Mutating an antibody Fv against a Burkholderiales DNA-binding protein

An arginine stands at the center of the site on this target, a DNA-binding protein from Burkholderiales, and both chains of the starting antibody Fv close around it. The sequence used here may be just one domain of the protein. Every structure and every verdict on binding below is computed, and none is measured.

Target: MLEKSDSKRGQAVSDSSLSGSNAGPEKIYLDALEKGIWQIQSCTECRKAIFYPRNVCPHCGGTALSWIAPSGNGTVYSSSTIHRSQEHGGDYNVSLIDLDEGARMMSTVLGCAPLDVKIGMPVKARIDSSATQPRVVFDVVEVGK

Starting Fv: VH: EVKLHQSGAELVNPGASVKISCKAPGYTSKNPNMEWVKQRPGHGLEWIGEIYFDDGKTNYNEKFKDKATFTADTSSNTAYMQLSSLTSDDSAVYYCAKRGVKYWGQGTTVTVSS VL: DIELTQSPSSMYASLGERVTITCKASQDSSQPVNWFQQKPGKSPKTLIYHTDKLLDGVPSRFSGSGSGQDYSLIISSLEFEDMGIYYCLQILPFSATFGGGTKLELK

The predicted pose of the binder on its target:
């Protein structure tokens, strides 16, 4: 009843000073990215990394999950070029990236032409804040360095 | 309750090696992680490292990377820790632990004669 | 590298007393802490996992809390069987770190 005196506060997950952290794992992930923080989940029972954010470990079924800061290092597992008209921004890369922590995620590899992204290339994550919604993207790591 | 069974106590000479086993129940196979802990009198508990039964990956505490070697036998749900080049500092009780260091083995006492 | 500092290193307490043992991390890793009790000659026994979750079979007088760098184990009303050494452990990516222990003795 008192929660209806402020519909935003009675409906939404408030900051930790007001109601604690009741947000779902996707919201926690996205809110952190807005602050320039990239974090993924790890299961503390089987110690495996998890991506996309969720409530139950897909590896062991455990629910004791924590947020970790990944190194940002990864390797291209698979790569595709997605064709788009120039009107919609042109071609772009979609790749599956194996993180050093063991999770696999879909993302975009930048720093070379989309077609030049090859399986086995080392890559490094960064947060791309150039659009209205930040996202994690990967840059090709220069060979030999 | 997860019951971990470790191999028995060892009395060994300096410079030798010892291999400790830890058997987990078959129903724990979905959680492939096993962790190892050292306890010396006066030095508390130290995390040695972990091994994954499913892919054999290991992570070692840097302090122990040249002392301990982990292996595992997935078919028997048994993990092994070999300690090499034993010195008196290696005299301790060694524990295995599972599910994020939630369940502990009974301990294996290693005594390095002086 | 993260270090855990337990306080106090030892203490005396009376039956029925509320006991608080703390575990302070050198950095905020945002990772959970486990708590263990160890009796002489026995393996450690887990009381609390994932900071505040009570392991099945552990008496409800035990509780855990904390976040950031500061974690606590609380015994709401001390019983004779609670004497022993208490340890915290922080689970970290690719590692884990124990606190130095707290010896709890009956007055």
């Amino acid at each position: 009843m008192l929660e209806k005196s402020d519909s935003k506060r009675g409906q939404a997950v408030s900051d930790s000073s007001l109601s604690g952290s009741n947000a779902g794992p996707e919201k926690i992930y996205l809110d952190a990215l807005e602050k320039g923080i990239w974090q993924i989940q790890s299961c503390t029972e089987c110690r495996k990394a998890i991506f996309y954010p969720r409530n139950v470990c897909p590896h062991c079924g455990g629910t004791a999950l924590s947020w970790i800061a990944p190194s940002g290092n990864g390797t291209v597992y698979s790569s595709s070029t997605i064709h788009r008209s120039q009107e919609h921004g042109g071609d772009y890369n979609v790749s599956l990236i194996d993180l050093d922590e063991g999770a696999r995620m879909m993302s975009t590899v930048l720093g070379c032409a989309p077609l030049d992204v090859k399986i086995g290339m080392p890559v490094k994550a960064r947060i791309d804040s150039s659009a209205t919604q930040p996202r994690v993207v990967f840059d090709v790591v220069e060979v030999g360095k | 309750e997860v019951k971990l069974h470790q191999s028995g106590a060892e009395l060994v000479n300096p410079g030798a090696s010892v291999k400790i086993s830890c058997k987990a129940p078959g129903y724990t196979s979905k959680n492939p992680n096993m962790e190892w802990v050292k306890q010396r009198p006066g030095h508390g508990l130290e995390w040695i490292g972990e091994i994954y039964f499913d892919d054999g990956k290991t992570n070692y505490n840097e302090k122990f990377k040249d002392k301990a070697t982990f292996t595992a036998d997935t078919s028997s749900n048994t993990a092994y820790m070999q300690l090499s080049s034993l010195t008196s500092d290696d005299s301790a009780v060694y524990y295995c632990a599972k599910r994020g260091v939630k369940y502990w083995g009974q301990g294996t006492t290693v005594t390095v004669s002086s | 590298d993260i270090e855990l500092t337990q306080s106090p290193s030892s203490m005396y307490a009376s039956l029925g007393e509320r006991v608080t043992i703390t575990c302070k991390a050198s950095q905020d890793s945002s990772q959970p802490v486990n708590w263990f009790q160890q009796k002489p000659g026995k393996s450690p026994k887990t009381l609390i996992y994932h900071t505040d979750k009570l392991l099945d079979g552990v008496p409800s007088r035990f509780s855990g809390s904390g976040s950031g760098q500061d974690y606590s184990l609380i015994i709401s009303s001390l019983e004779f069987e609670d004497m022993g050494i208490y340890y915290c452990l922080q689970i970290l990516p690719f590692s884990a770190t124990f606190g130095g222990g707290t010896k709890l003795e009956l007055k």

Binder residues carry the prefix H: for the heavy chain or L: for the light chain, and residues without a prefix belong to the target. Numbering runs sequentially along each chain and follows no antibody scheme.

The central arginine is R47. In the starting model it forms salt bridges with H:E35 and H:E50 and hydrogen-bonds to the backbone of CDR-L3. Its neighbor K48 pairs with H:D54. The target loop holding T44, E45 and C46 meets both chains, while the stretch from A64 to I68 lies against the light chain. Each variant is compared with the parent sequence, meaning the best design so far, which at first is the starting Fv.

Variant 1 combines H:K102→L and L:S30→I. The lysine, in CDR-H3, forms a salt bridge with E45, and the serine, in CDR-L1, only grazes W67. The pair is predicted to be very harmful, and the Fv can no longer be placed on the target with confidence. Leucine cannot balance the charge of a glutamate, so the lost salt bridge is a plausible cause, although the bulkier isoleucine may contribute. The parent sequence stays as it is.

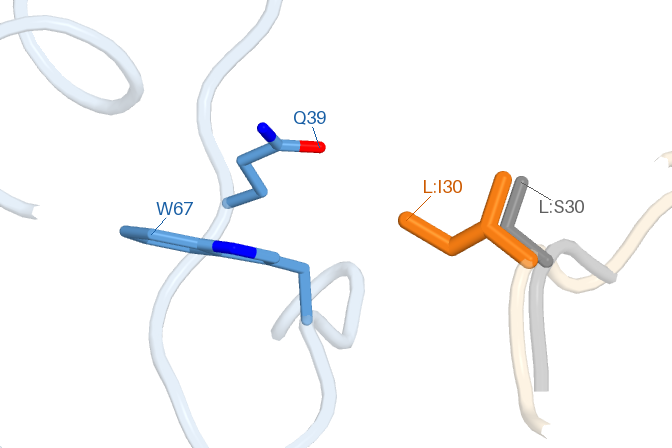
L:S30→I is laid onto the parent pose near Q39 and W67, with the old side chain in gray, the new one in orange and target residues in blue. These views use one predicted model apiece and draw its polar contacts as dashes; the text follows the consensus of the predictions, so the two can differ.

Variant 2 carries L:Q31→A and L:H50→P. In CDR-L1, L:Q31 hydrogen-bonds to S66 and the backbone of W67. In CDR-L2, L:H50 hydrogen-bonds to T44 and the backbone of L65 while resting against A64 and L65. The prediction is that these mutations are severely harmful. No reliable pose emerges, and both are dropped. Neither new side chain can form hydrogen bonds, and proline also restricts the backbone, so the light chain probably loses much of its polar hold on this strand. The share of each mutation is unknown.

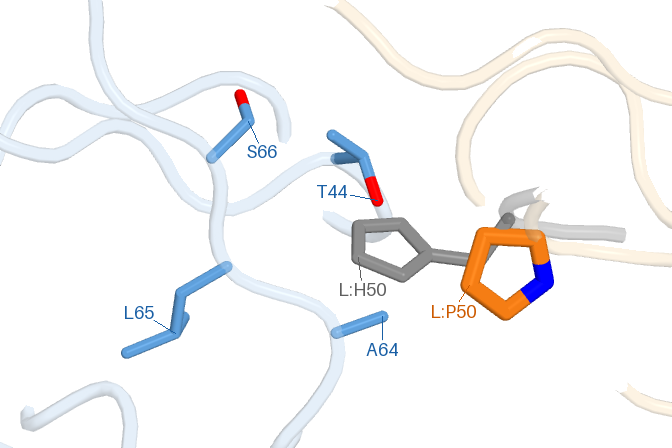
L:H50→P is overlaid on the parent pose beside T44, A64, L65 and S66.

In variant 3 the mutations are H:G100→M and L:F94→L. The CDR-H3 glycine makes a backbone-to-backbone hydrogen bond with E45, and the CDR-L3 phenylalanine lies against E101. This combination is also predicted to be very harmful, leaving no well-defined complex, and it is set aside. A bond between backbones needs a close approach, which glycine allows by having no side chain. Methionine may obstruct that approach, though this variant cannot separate it from the loss of the aromatic ring.

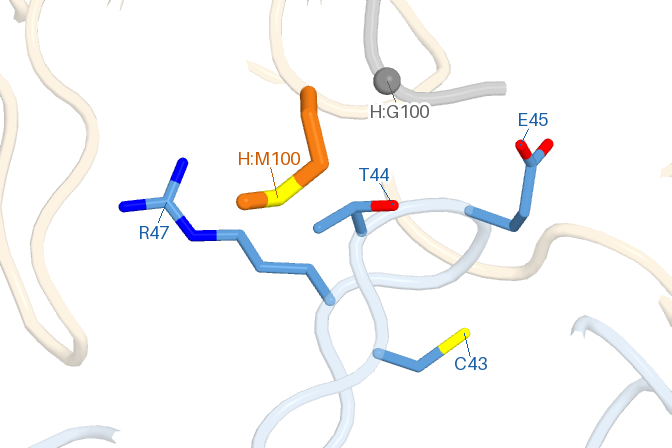
H:G100→M is shown with target residues C43, T44, E45 and R47.

Variant 4 pairs L:H50→T with L:F94→H. The original histidine links T44 to A64 and L65, and the phenylalanine contacts E101. Together the replacements come out as strongly harmful in the prediction. The placement of the Fv becomes uncertain, and the parent sequence is kept. Threonine can hydrogen-bond, but it is probably too short to span T44 and the L65 backbone as the imidazole ring does. The smaller, more polar residue at L:94 could also play a part.

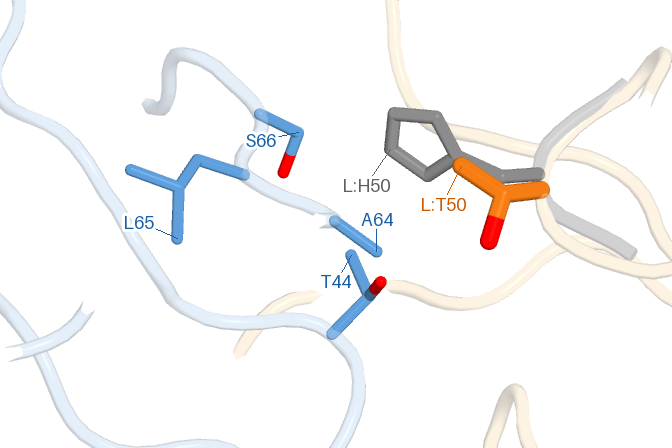
L:H50→T is laid onto the parent pose among T44, A64, L65 and S66.

Variant 5 reworks CDR-L3 with L:I91→V, L:P93→R and L:S95→K. The isoleucine sits against T44 and R47, the proline touches I68, and the backbone of the serine hydrogen-bonds to R47. The set is predicted to be highly harmful, with no dependable pose to inspect. One reading is that the added positive charges disfavor a loop that must cradle R47, while valine thins the packing beside it. No single mutation can be blamed, and none is retained.

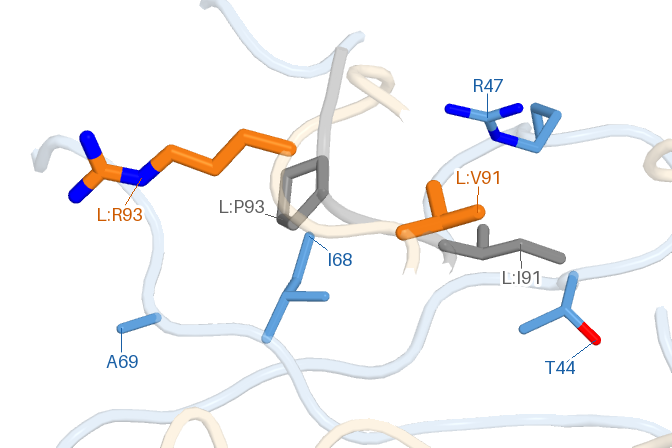
L:I91→V and L:P93→R are overlaid on the parent pose near T44, R47, I68 and A69.

Variant 6 makes the mutations L:K53→R and L:S95→T. The CDR-L2 lysine has no lasting contact with the target, and the serine engages R47 through its backbone. This pair is predicted to be helpful. L:R53 hydrogen-bonds to both the side chain and the backbone of T63, and L:T95 preserves the backbone bond to R47. Arginine reaches farther than lysine and offers more hydrogen-bond donors, which may let it secure this edge of the site. The new contacts point to the arginine, but the gain belongs to the pair, and both mutations enter the parent sequence.

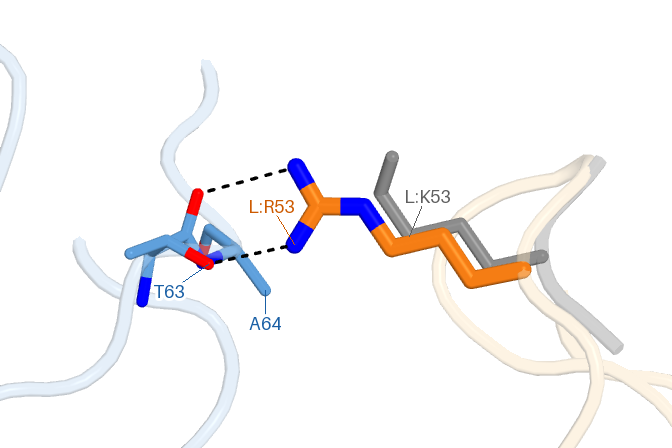
L:K53→R is shown next to T63 and A64.

Variant 7 is the single mutation L:S29→D, at a CDR-L1 position with no consistent target partner. It is predicted to be harmless, faring about the same as the parent sequence. The aspartate touches A12, near the target's N terminus and outside the main site. The hydrogen bond from L:H50 to T44, seen at the start but not steady in the current parent, also reappears. Neither contact brings a clear advantage, and the serine stays.

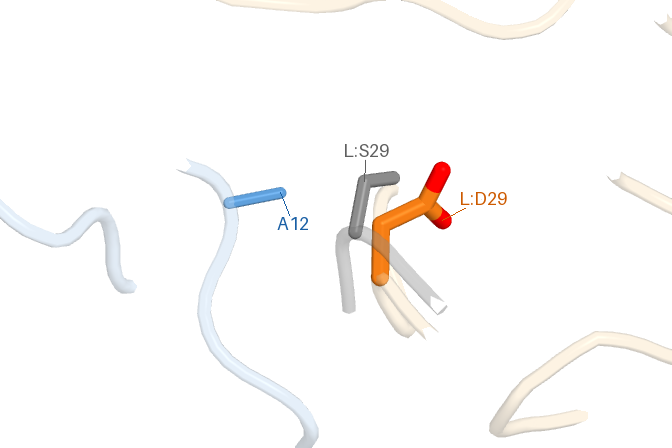
L:S29→D is shown near A12, with the parent binder laid onto the variant's pose.

Variant 8 introduces H:R99→N in CDR-H3, where the arginine forms a salt bridge with E45. The prediction finds this helpful. The asparagine only brushes E45, and the bond between L:H50 and T44 is regained. Contacts alone do not explain the result, since that same bond returns in variant 7 without benefit. Possibly H:K102 already satisfies the charge of E45, and another long, positive side chain costs more in crowding or burial than it returns. H:N99 joins the parent sequence.

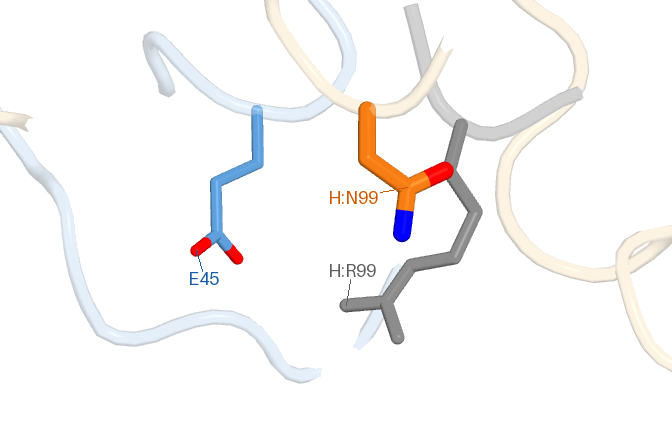
H:R99→N is shown beside E45.

Variant 9 combines H:Y52→F and H:K102→P. The CDR-H2 tyrosine lies along R47 and K48 and hydrogen-bonds to the R47 backbone, while the lysine both packs against E45 and pairs with its charge. The predicted effect is very harmful. Phenylalanine keeps the packing but lacks the hydroxyl for the hydrogen bond, and proline makes no stable contact. The pose shifts: H:D55 gains a salt bridge with K48, but H:N31 lets go of E45 and C46, and H:E35 parts from R47. Removing polar anchors probably lets the heavy chain slide, though either mutation could dominate. Neither is kept.

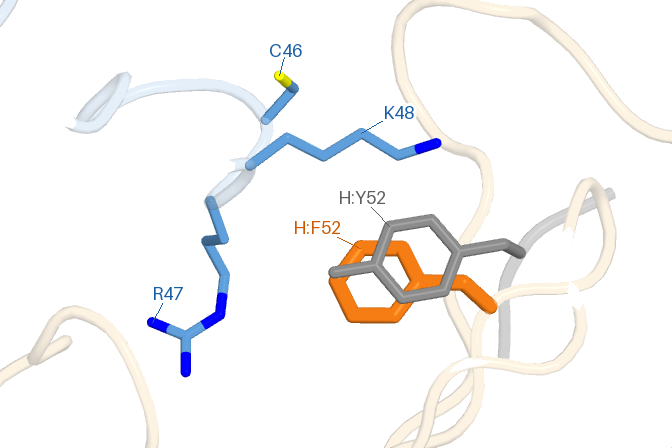
H:Y52→F is shown with C46, R47 and K48.

Variant 10 brings together H:K102→R, L:R53→H and L:A96→F. In the parent, the lysine pairs with E45, the arginine bonds to T63 and leans on A64, and the CDR-L3 alanine just reaches R47. These mutations are predicted to be strongly harmful as a group. H:R102 maintains the salt bridge, L:H53 falls out of contact, and L:F96 presses against R47. The pose moves and the heavy-chain contacts rearrange, with the H:Y52 hydrogen bond switching from the backbone of R47 to that of C46. Lost bonds to T63 and extra bulk beside R47 are both plausible causes, and the larger residue at H:102 cannot be cleared. The parent sequence is unchanged.

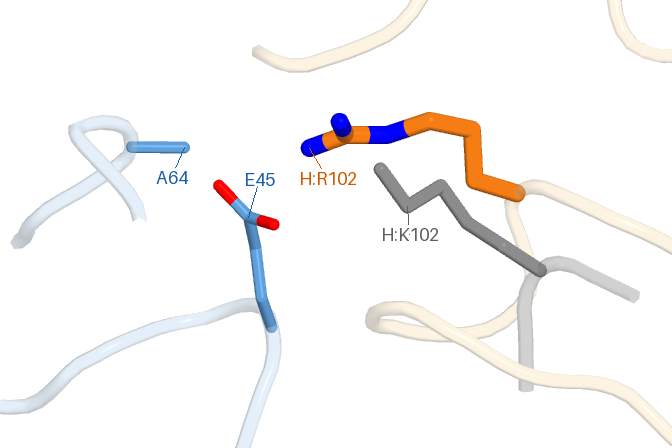
H:K102→R is shown near E45 and A64.

Variant 11 carries L:S30→N, L:P93→L and L:F94→R. The serine skims G10, Q11 and W67, the proline rests on I68, and the phenylalanine contacts E101. The outcome is predicted to be helpful. L:L93 now packs against E101, and L:R94 lies along E101 while hydrogen-bonding to the backbones of D100 and E101. L:N30 has no steady partner, and H:K102 loses its packing against E45 but keeps the salt bridge. Arginine likely suits this acidic loop because it can donate to backbone carbonyls, which phenylalanine cannot do. Its contribution is not isolated, however, and all three mutations pass into the parent sequence.

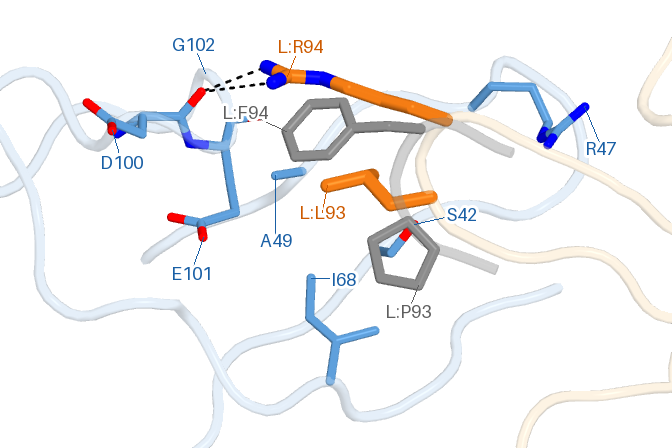
L:F94→R and L:P93→L are shown with target residues including R47, I68, D100 and E101.

Variant 12 changes a framework residue just before CDR-L2, L:Y49→L. The tyrosine has only glancing contact with E45. The mutation is predicted to be harmful. Leucine makes no regular contact with the target, and the salt bridge from H:K102 to E45 disappears. This suggests that the tyrosine works indirectly, perhaps by holding the lysine or the glutamate in position. The parent sequence keeps L:Y49.

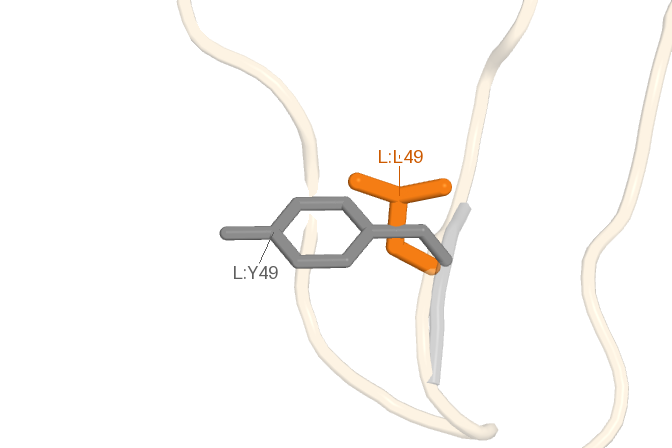
L:Y49→L is shown with the parent binder laid onto the variant's pose and no target residue close enough to draw.

Variant 13 is L:H50→Y alone, replacing the histidine that bonds to T44 and the L65 backbone and nestles against A64 and L65. The prediction marks it as very harmful, and it is discarded. The Fv adopts a different pose, in which the tyrosine meets R126 and I127. The larger ring probably cannot reproduce the fit and bonding geometry of histidine. That agrees with the proline and threonine variants, and here no accompanying mutation clouds the result.

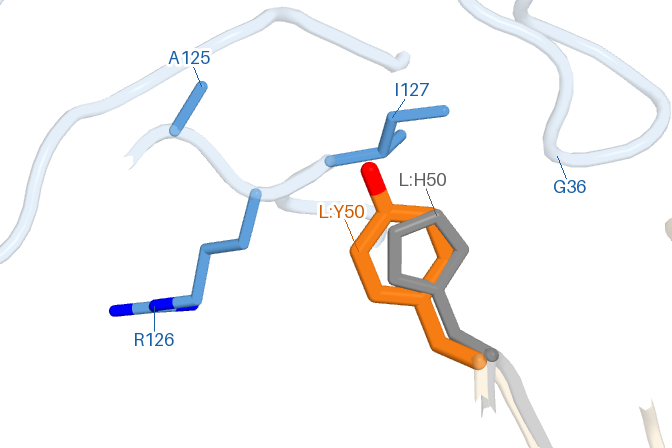
L:H50→Y is shown near G36, A125, R126 and I127, with the parent binder laid onto the variant's pose.

Variant 14 makes the mutation L:L93→K in CDR-L3, where the leucine lies against E101. Lysine is predicted to be severely harmful, and no trustworthy pose remains. Although E101 is acidic, R47 and K48 are also nearby, so a positive charge may be repelled or buried without a suitable partner. Variant 5, which includes arginine at this position, fits the same interpretation. Leucine is retained.

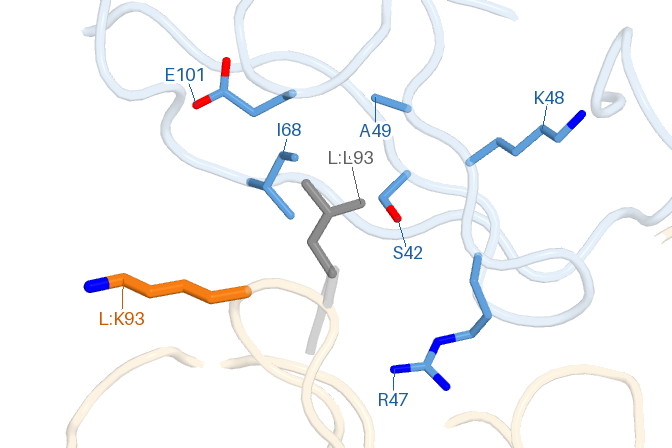
L:L93→K is overlaid on the parent pose with target residues including R47, K48, I68 and E101.

Variant 15 is H:G100→D, at the CDR-H3 glycine whose backbone bonds to that of E45. It is predicted to be very harmful, and the Fv finds no convincing position on the target. Aspartate adds a side chain at a point of close approach and puts a negative charge near a glutamate. Since the variant with neutral methionine also fares badly, a need for the small size or backbone freedom of glycine is the simplest shared explanation. The glycine stays.

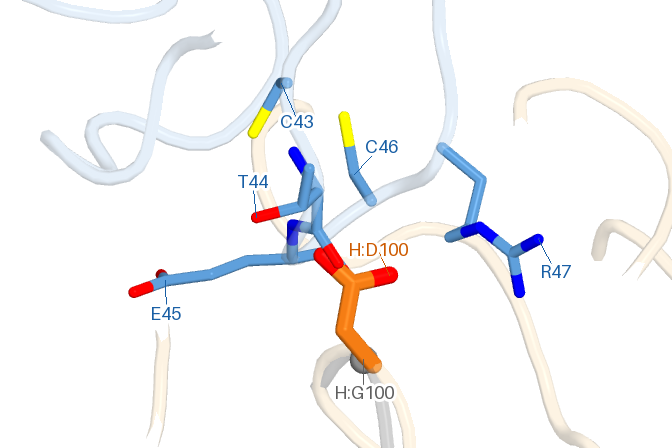
H:G100→D is laid onto the parent pose beside the target segment from C43 to R47.

The best design overall is variant 11, which carries H:R99→N, L:S30→N, L:K53→R, L:P93→L, L:F94→R and L:S95→T relative to the start. It is predicted to be a far better binder than the starting Fv, and its interface is modelled with confidence.

Final Fv: VH: EVKLHQSGAELVNPGASVKISCKAPGYTSKNPNMEWVKQRPGHGLEWIGEIYFDDGKTNYNEKFKDKATFTADTSSNTAYMQLSSLTSDDSAVYYCAKNGVKYWGQGTTVTVSS VL: DIELTQSPSSMYASLGERVTITCKASQDSNQPVNWFQQKPGKSPKTLIYHTDRLLDGVPSRFSGSGSGQDYSLIISSLEFEDMGIYYCLQILLRTATFGGGTKLELK

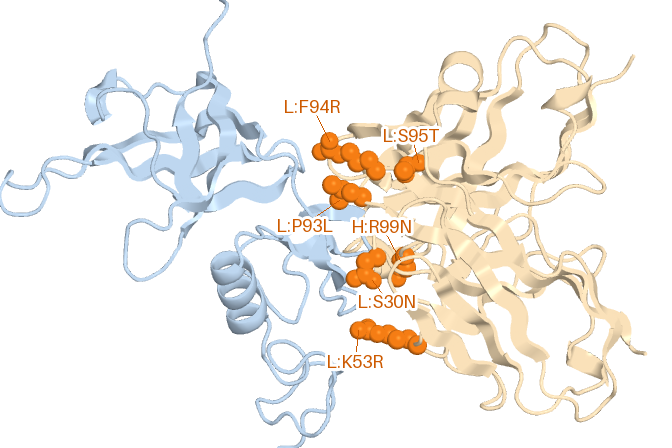
The whole final complex is shown with the target in pale blue, the binder in pale orange and the side chains that differ from the start as orange spheres.

For this target, the predictions favor a binder that surrounds R47 with acidic side chains and backbone hydrogen bonds. H:E35 and H:E50 supply the charge, L:L92 and L:T95 supply the backbone, and L:I91 packs alongside. H:Y52 reaches the R47 backbone with its hydroxyl, and H:D54 pairs with K48. These roles rest mainly on the modelled contacts, since none of these residues is mutated alone. At E45, the favored arrangement is glycine at H:100 and lysine at H:102, apparently supported by tyrosine at L:49, with asparagine preferred over arginine at H:99. Histidine at L:50 is the favored link between T44 and L65, with L:Q31 continuing the hydrogen bonds along S66 and W67.

At the edges of the site, the better designs have long hydrogen-bond donors, namely arginine at L:53 for T63 and at L:94 for D100 and E101, although each arrives with other mutations. They also keep a nonpolar residue at L:93. The predictions argue against adding a side chain at H:100, replacing L:H50, trading L:Y49 for leucine or placing a positive charge at L:93. More tentatively, they disfavor crowding R47 from L:96 and stripping the polar groups from H:Y52 and H:K102.